# Single substitutions in a two-helix minibinder against a HEPN domain-containing protein

The target is a HEPN domain-containing protein from Betaproteobacteria.

Target sequence: MPEEELNNLARIGMLDKVPFSAALLHKMLATARTRLQDAQRVGNSPETRFDCAYTAIRAVADAALHAQGWRTSTSKPGHHQTTLQCLTHTLGVSPATVRVLDALRKQRNLSDYDGELVTEQALHECLQQAQTLLQRAEQQLAPLMNKTASGA

Starting binder, 90 residues: MEKKKITFLDFLKFMDVGSSLVAQIFISWVVDEVIETVFKKNKKGVTVKQIIEAFEKLEKKYKENPEKYKDQLKYVKEVKKKFLEKIKNQ

A model of the two together, with the target as the first chain:
């Protein structure tokens, strides 16, 4: 059933099939880890920290799609929504959590329009969600990275 | 009775999650466009009337190019209906 939902997106052009690369998967997760570390640096502005935490979330979502041989199509609108909405099917993220992640994306987008400071509550939530999501991805996707590591 | 202002976060609480992955994506897209239409200029909050006008503006936009906006047109109607139900039951 999860594969059927992703295949439905591909049929309408929202996902592209790509060859799996364990090296790319490793790089995507390493990027997410680095972004999360940047978000945790208290000396950075709240907007920078929020953006870094959100970018970590995006990187994890992209990695999870790549782990199943997919990427979002950049030639179609809606790829930002697609990335997060797929998490239920790629990492088993609950619908309630996907709602929170999508709300954080919308809040980040609105902040970019006006340059207003990110609320402390939004920053705290984004940091917590980024940490939890990355941890989940590292645990669930480890077999795919270990397969490549053992193949040396 | 309508509240004077609906904040960005309150608006997000009214929005439902679609039953399929495709629905979830296009509902999220339509909500993005409503936010851009009304909350970009009114970050401290907007009236229910302003939100309704945004839905109607988007519906008109999507109807003018149905080949491009077929899915958005379907989901803007659904999202608007659910928003109206939620404010009625408030």
């Amino acid at each position: 059933m999860p594969e059927e939902e992703l295949n439905n997106l591909a049929r309408i052009g929202m996902l592209d099939k790509v060859p799996f690369s364990a090296a790319l998967l490793h790089k995507m997760l390493a990027t997410a880890r680095t972004r999360l570390q940047d978000a945790q640096r208290v000396g950075n502005s709240p907007e920078t920290r929020f953006d870094c935490a959100y970018t970590a979330i995006r990187a994890v979502a992209d990695a999870a799609l790549h782990a199943q041989g997919w990427r979002t199509s950049t030639s179609k609108p809606g790829h930002h929504q697609t990335t997060l909405q797929c998490l239920t099917h790629t990492l088993g993220v609950s619908p309630a959590t996907v709602r929170v992640l999508d709300a954080l994306r919308k809040q980040r987008n609105l902040s970019d329009y006006d340059g207003e400071l990110v609320t402390e509550q939004a920053l705290h939530e984004c940091l917590q969600q980024a940490q939890t999501l990355l941890q989940r991805a590292e645990q669930q996707l480890a077999p795919l990275m270990n397969k490549t590591a053992s193949g040396a | 009775m309508e509240k004077k202002k609906i904040t960005f976060l309150d608006f997000l609480k009214f929005m439902d999650v679609g039953s399929s992955l495709v629905a979830q994506i296009f509902i999220s897209w339509v909500v993005d466009e409503v936010i851009e239409t009304v909350f970009k200029k009114n970050k401290k909050g907007v009236t229910v009337k302003q939100i309704i006008e945004a839905f109607e503006k988007l519906e008109k936009k999507y109807k003018e190019n149905p080949e491009k906006y077929k899915d958005q047109l379907k989901y803007v109607k659904e999202v608007k209906k659910k928003f109206l139900e939620k404010i009625k039951n408030q």

Every structure and every binding effect described here is computed, and none has been measured.

## 1. Mutant F39→I

Relative to the reference (the best design so far, which at this point is the starting binder), F39→I probably binds worse. F39 sits on the binder's helix 2, where its ring rests against L110 of the target. I39 has no steady contact with the target, and binder K43 also loses its salt bridge with target E116. A likely reason is size: isoleucine is smaller than phenylalanine and leaves L110 less covered. The reference stays as it was.

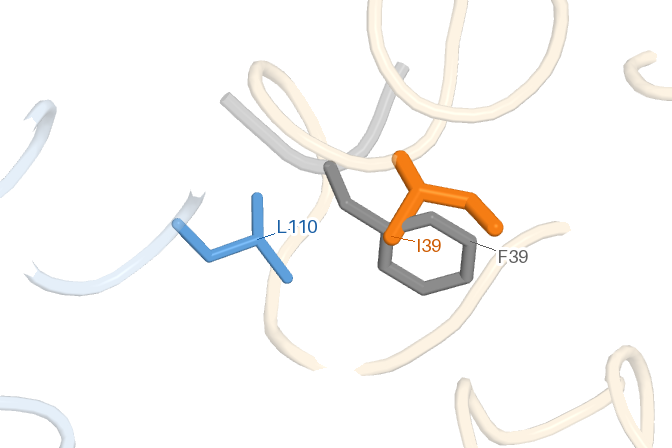
Close-up of F39→I, with the old side chain in gray, the new one in orange and the target's L110 in blue. Only one of the repeated predictions is pictured each time, with dashes for its possible hydrogen bonds; the text goes by what most predictions agree on, which may be fewer bonds.

## 2. Mutant S28→Q

Binding of the binder after S28→Q is predicted to be far worse than that of the reference. S28, on helix 2, is a small residue in a polar patch. It touches target Q81 and hydrogen-bonds to D102, R105 and K106, with a further hydrogen bond from its backbone to K106. Q28 still touches Q81 but keeps only one hydrogen bond, to K106. Binder D16 gains a salt bridge with target R99, which evidently doesn't make up for the loss in the model. Glutamine is also polar, so its extra bulk is the likelier problem. The reference is unchanged.

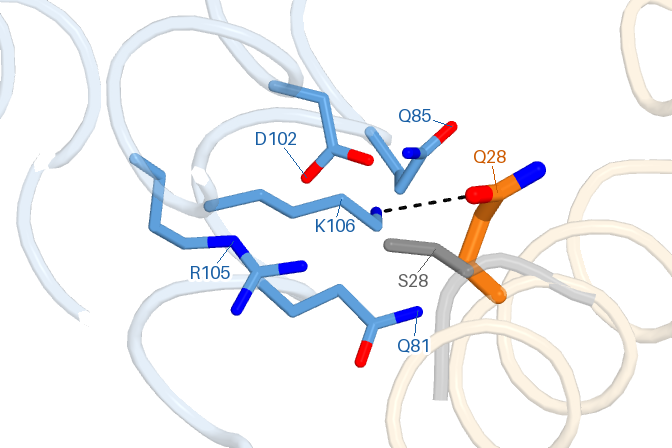
Close-up of S28→Q with target residues Q81, Q85, D102, R105 and K106.

## 3. Mutant L12→I

If this binder is edited by L12→I, it is expected to bind about as strongly as before. L12 is on helix 1 and lies against A103 and K106 of the target. I12 touches the same two residues, and no other contact changes. The two side chains are equally greasy and have the same number of atoms, which probably explains why the swap is neutral. With no gain predicted, L12 stays in the reference.

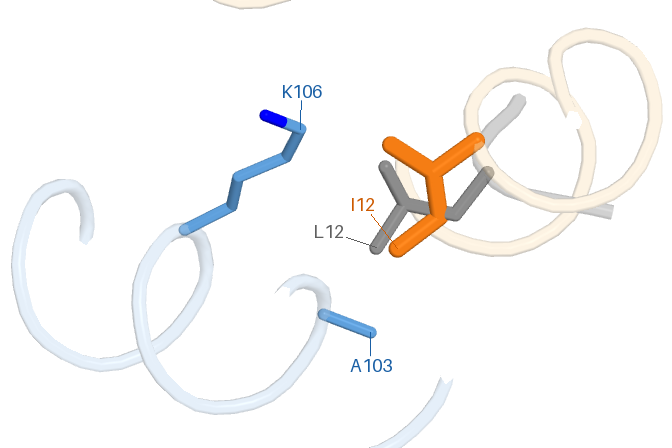
Close-up of L12→I with target residues A103 and K106.

## 4. Mutant K43→F

Relative to the reference, K43→F probably binds about the same. K43 is in the loop after helix 2. It lies against L110, D114 and E116 of the target and forms a salt bridge with E116. F43 covers the same three residues but, having no charge, gives up the salt bridge. Binder I35 picks up a contact with L110. The likely reading is that this salt bridge contributes little, or that the added hydrophobic contact offsets its loss. The reference keeps K43.

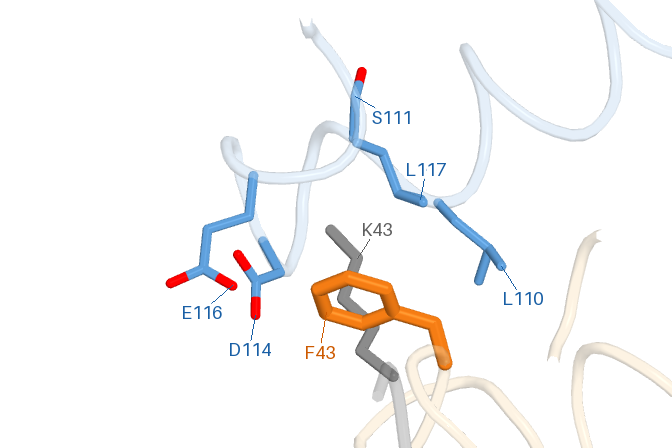
Close-up of K43→F with target residues L110, S111, D114, E116 and L117.

## 5. Mutant F39→W

Binding of the binder after F39→W is predicted to be on par with that of the reference. This is the helix 2 position from mutant 1, next to target L110. W39 holds on to L110, and binder I35 now reaches it too. The salt bridge between binder K43 and target E116 disappears, as it did with F39→I, yet here the prediction doesn't suffer. That points to the large aromatic side chain over L110 as the feature that matters more. F39 remains in the reference.

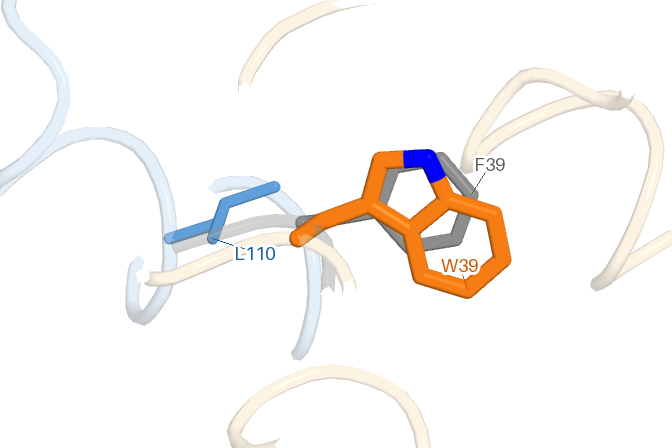
Close-up of F39→W with target residue L110.

## 6. Mutant D32→E

If this binder is edited by D32→E, it is predicted to bind far less strongly. D32, on helix 2, hydrogen-bonds to target Q81 and forms salt bridges with both R105 and K106. E32 keeps the hydrogen bond to Q81 and the salt bridge with R105, and adds a hydrogen bond to N109, but it only touches K106 without pairing with its charge. Nearby, the backbone hydrogen bond from binder S28 to K106 is lost, as is V31's contact with K106. The charge is the same, so the extra length of glutamate is the probable cause. The reference keeps D32.

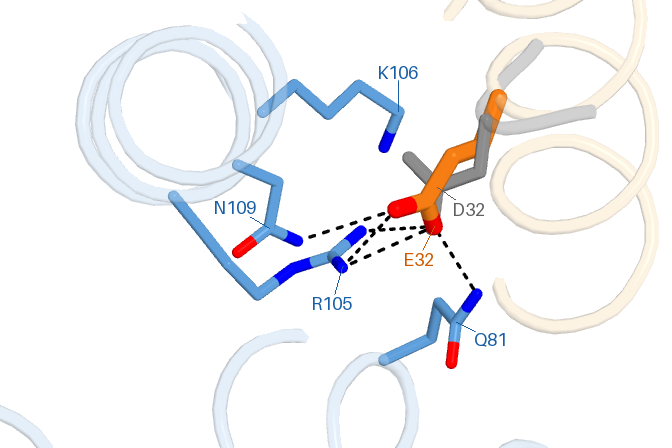
Close-up of D32→E with target residues Q81, R105, K106 and N109.

## 7. Mutant F39→R

Relative to the reference, F39→R probably binds far worse. R39 still lies against target L110, and it reaches Y113 as well, so the local contacts don't look poorer. The losses are elsewhere: binder F8 no longer touches K106 or Q107, and binder I25 lets go of Q81. One plausible reason is that a charged side chain is a poor substitute for an aromatic one beside the greasy L110. The reference stays with F39.

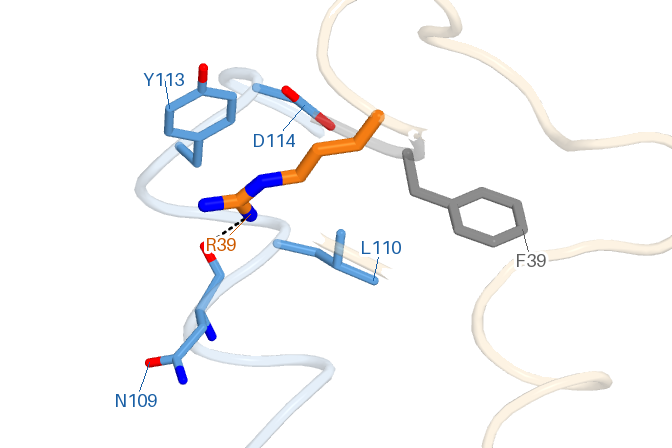
Close-up of F39→R with target residues N109, L110, Y113 and D114.

## 8. Mutant D32→A

Binding of the binder after D32→A is predicted to be far worse than that of the reference. Alanine has neither charge nor hydrogen-bonding groups in its side chain, so the salt bridges with target R105 and K106 and the hydrogen bond to Q81 all go. A32 makes only marginal contact with Q81 and K106. Binder L12 also loses its contacts with A103 and K106, and binder S28 loses its hydrogen bond to R105. The missing negative charge, facing two positively charged target residues, is the likely root of it. D32 stays in the reference.

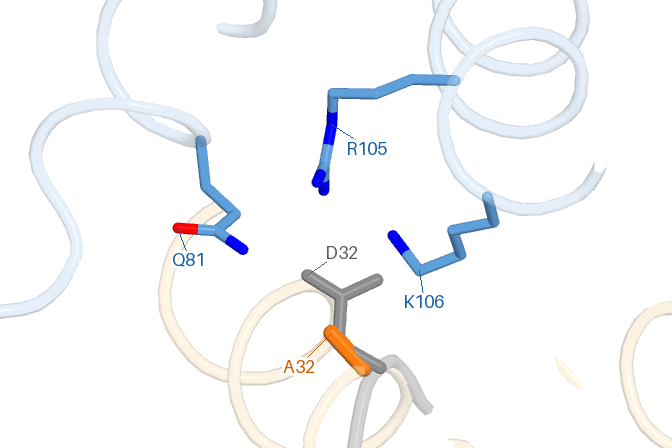
Close-up of D32→A with target residues Q81, R105 and K106.

## 9. Mutant L21→V

If this binder is edited by L21→V, it is predicted to bind less strongly. L21, near the start of helix 2, nestles among E5, L9, Q85, C86 and H89 of the target, and its backbone hydrogen-bonds to E5. V21 touches only Q85 and H89, and the backbone hydrogen bond is gone. A new salt bridge between binder D16 and target R99 doesn't rescue the prediction. Valine is one carbon shorter than leucine, and that probably leaves part of this pocket unfilled. The reference keeps L21.

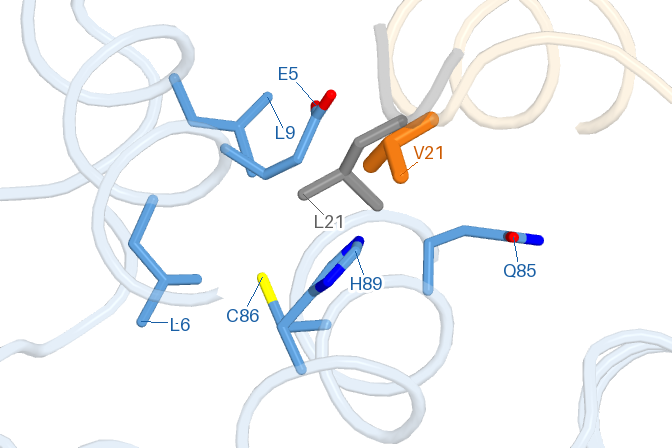
Close-up of L21→V with target residues E5, L6, L9, Q85, C86 and H89.

## 10. Mutant F8→N

Relative to the reference, F8→N probably binds far worse. F8 is on helix 1 and spreads over K106, Q107 and L110 of the target. The new asparagine touches only L110. Binder V22 and binder I35 each gain a contact, with the target's own N8 and with L110 respectively, while binder I25 loses Q81. Asparagine is smaller and polar, so it likely gives up much of the hydrophobic cover that phenylalanine provides. F8 stays in the reference.

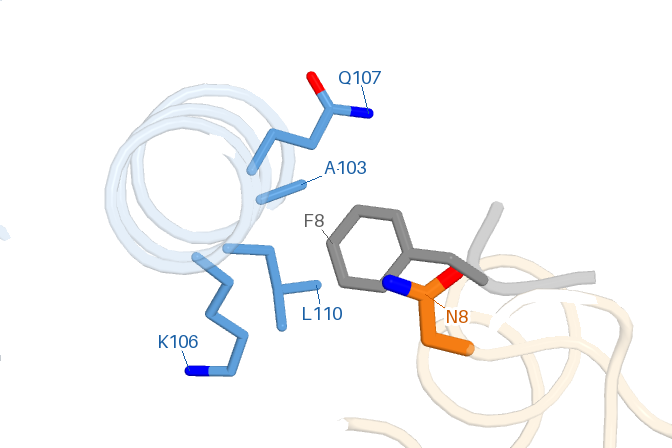
Close-up of F8→N with target residues A103, K106, Q107 and L110.

## 11. Mutant K40→I

Binding of the binder after K40→I is predicted to be about on par with that of the reference. K40 is in the loop just past helix 2 and lies against target Y113. I40 touches the same tyrosine, and binder L9 gains a contact with target Q107. The lysine makes no salt bridge here, so losing its charge probably costs little. The reference still carries K40.

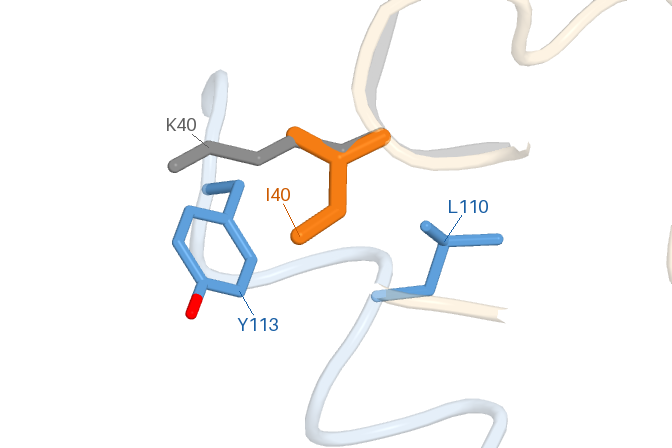
Close-up of K40→I with target residues L110 and Y113.

## 12. Mutant M15→I

If this binder is edited by M15→I, it is predicted to bind more strongly. M15 sits in the loop between the two helices and only grazes target R99. I15 has no steady contact with the target at all, and no other contact changes. The contacts therefore don't explain the gain. M15→I is carried forward, and the reference is now the starting binder with I15.

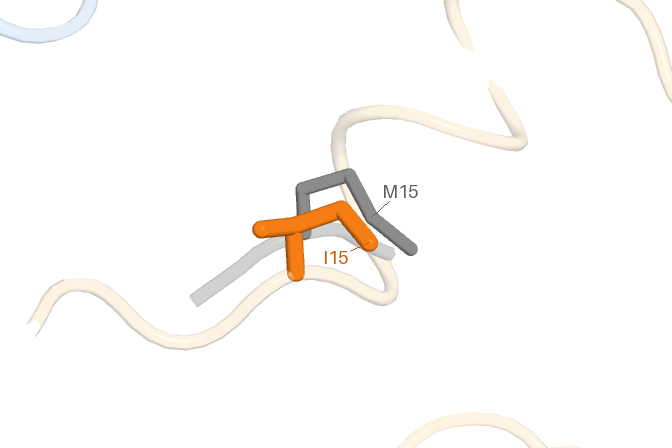
Close-up of M15→I, where no target residue is close enough to be drawn.

## 13. Mutant D32→E, now with I15

Relative to the new reference, D32→E probably binds far worse. The substitution is the one from mutant 6, tested again in the I15 background. E32 keeps its hydrogen bond to target Q81 and its salt bridge with R105, but again loses the one with K106. Binder L12 also drops K106, and binder K43 loses its salt bridge with E116. As before, the longer acid seems unable to serve both positive charges at once. The reference keeps D32 and I15.

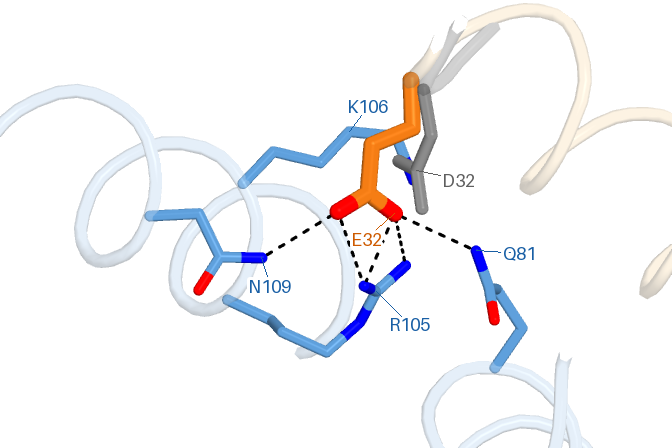
Close-up of D32→E in the I15 background with target residues Q81, R105, K106 and N109.

## 14. Mutant Q24→K

Binding of the binder after Q24→K is predicted to be better than that of the reference. Q24 is on helix 2 and lies against target Q85. K24 touches the same residue and no other, while the backbone hydrogen bond from binder L21 to target E5 is lost. Nothing in these contacts accounts for the improvement. Q24→K is carried forward, so the reference now holds both I15 and K24.

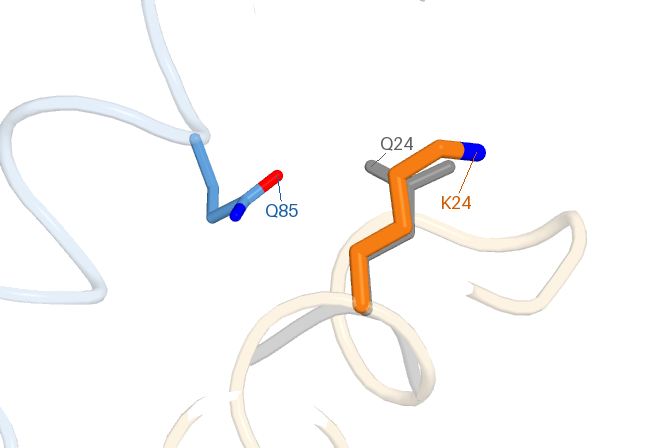
Close-up of Q24→K with target residue Q85.

## 15. Mutant F8→R

If this binder is edited by F8→R, it is predicted to bind far less strongly. F8 covers K106, Q107 and L110 of the target, and R8 keeps only L110, just as asparagine did in mutant 10. Binder L12, on the same helix, also loses A103 and K106. Arginine is large, so size alone isn't the issue. More likely, a polar or charged side chain can't replace the hydrophobic ring here. The reference keeps F8.

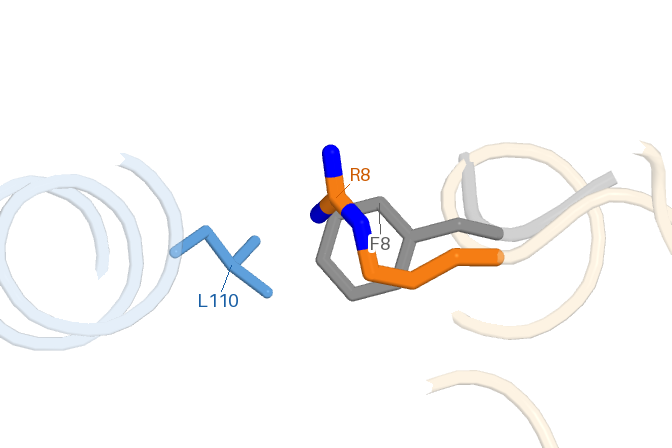
Close-up of F8→R with target residue L110, the old binder laid onto the new pose.

## 16. Mutant S28→N

Relative to the reference, S28→N probably binds far worse. N28 retains a hydrogen bond to target K106 but loses those to D102 and R105, the backbone hydrogen bond to K106, and the contact with Q81. Binder D32 loses its hydrogen bond to Q81, and binder K24 loses Q85. New backbone hydrogen bonds from binder L21 to E5 and binder I25 to Q81 don't compensate. Like glutamine in mutant 2, asparagine is polar but bulkier than serine, which again suggests a tight fit. S28 stays in the reference.

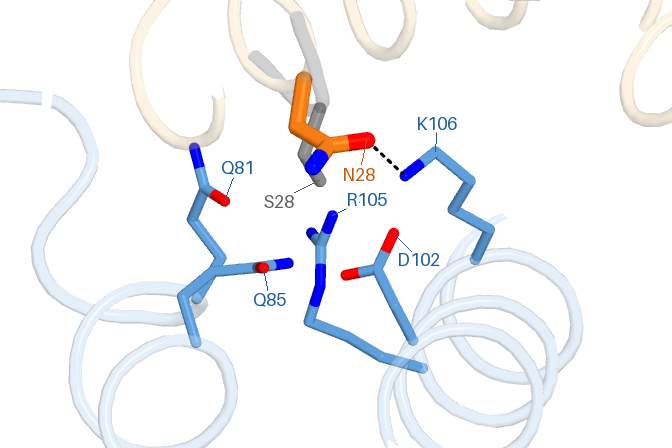
Close-up of S28→N with target residues Q81, Q85, D102, R105 and K106.

## 17. Mutant L9→M

Binding of the binder after L9→M is predicted to be about on par with that of the reference. L9 is on helix 1, next to F8, and its one target contact is with Q107. M9 only brushes that residue. Both side chains are hydrophobic and the contact is small to begin with, so little is probably at stake. The reference keeps L9.

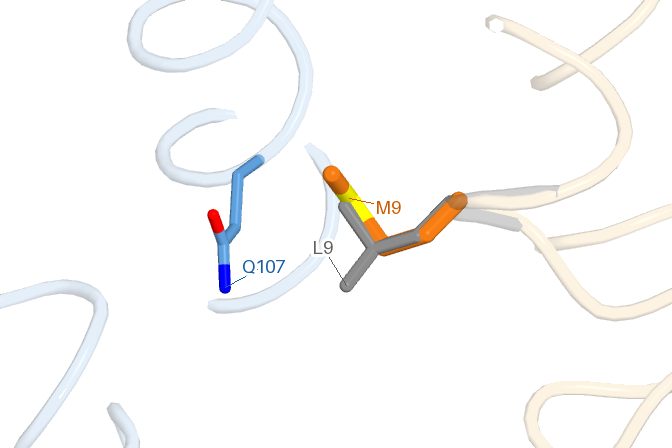
Close-up of L9→M with target residue Q107.

## 18. Mutant K43→H

If this binder is edited by K43→H, it is predicted to bind about as strongly. In the current reference, the K43 side chain hydrogen-bonds to the backbone of target L110, rests against that residue and forms a salt bridge with D114. H43 keeps only a contact with D114. As with phenylalanine in mutant 4, losing the lysine's polar contacts has little predicted cost, so this loop position probably contributes modestly. The reference keeps K43.

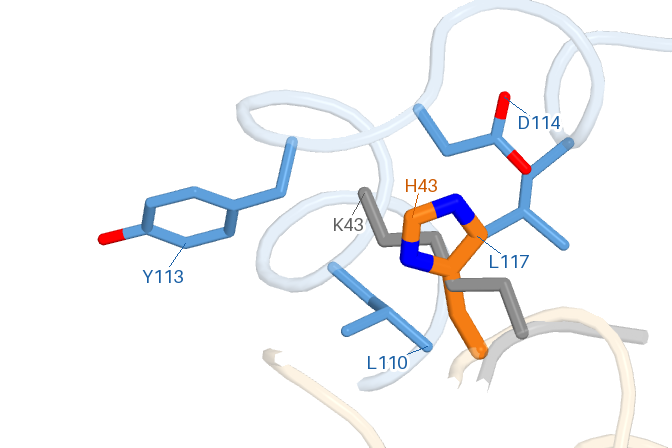
Close-up of K43→H with target residues L110, Y113, D114 and L117.

## The final design, and what this target wants

The best design overall is the starting binder with M15→I/Q24→K, and it is predicted to bind far better than the start.

Final binder: MEKKKITFLDFLKFIDVGSSLVAKIFISWVVDEVIETVFKKNKKGVTVKQIIEAFEKLEKKYKENPEKYKDQLKYVKEVKKKFLEKIKNQ

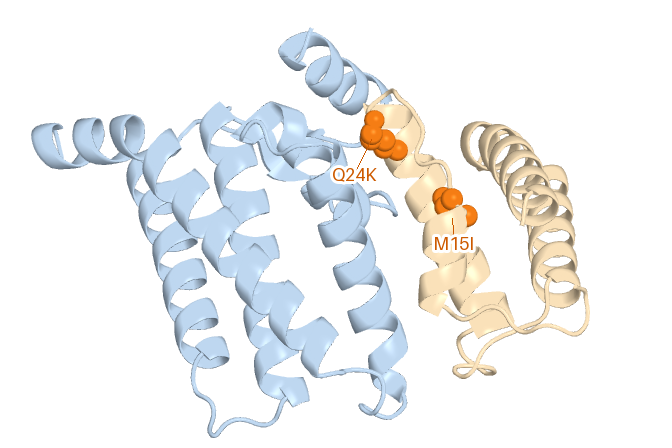
The whole final complex, with the target in pale blue, the binder in pale orange and the side chains that differ from the start, I15 and K24, as orange spheres.

The predictions put the most weight on two kinds of position. The first is polar and exacting. Beside target Q81, R105 and K106, they favor aspartate at 32: alanine removes the charge, glutamate keeps it but is longer, and both are predicted to be far worse. At 28, next to the same residues and D102, they favor small serine over asparagine or glutamine, so being polar isn't enough.

The second is hydrophobic. Position 8 favors phenylalanine over K106, Q107 and L110, and both asparagine and arginine fare badly. Position 39 favors a large aromatic against L110: tryptophan matches phenylalanine, isoleucine is worse and arginine far worse. Position 21 favors leucine over the shorter valine among E5, L9, Q85, C86 and H89.

Other positions are more forgiving. Leucine and isoleucine look equivalent at 12, as do leucine and methionine at 9. K40 tolerates isoleucine, and K43 tolerates phenylalanine or histidine, so salt bridges at the edge near D114 and E116 look like a poor place to seek gains.

The two predicted improvements, I15 and K24, each appeared as a single substitution, but neither is explained by its contacts. They are better kept as observations than turned into rules. W29, I25, V17 and I35 also touch the target, but no substitution was tried there, so their importance remains open.

Overall, the predictions favor keeping the short acid at 32, the small serine at 28 and the hydrophobic side chains at 8, 21 and 39. They advise against adding bulk at 28 or 32, and against placing polar or charged groups at 8 or a charge at 39.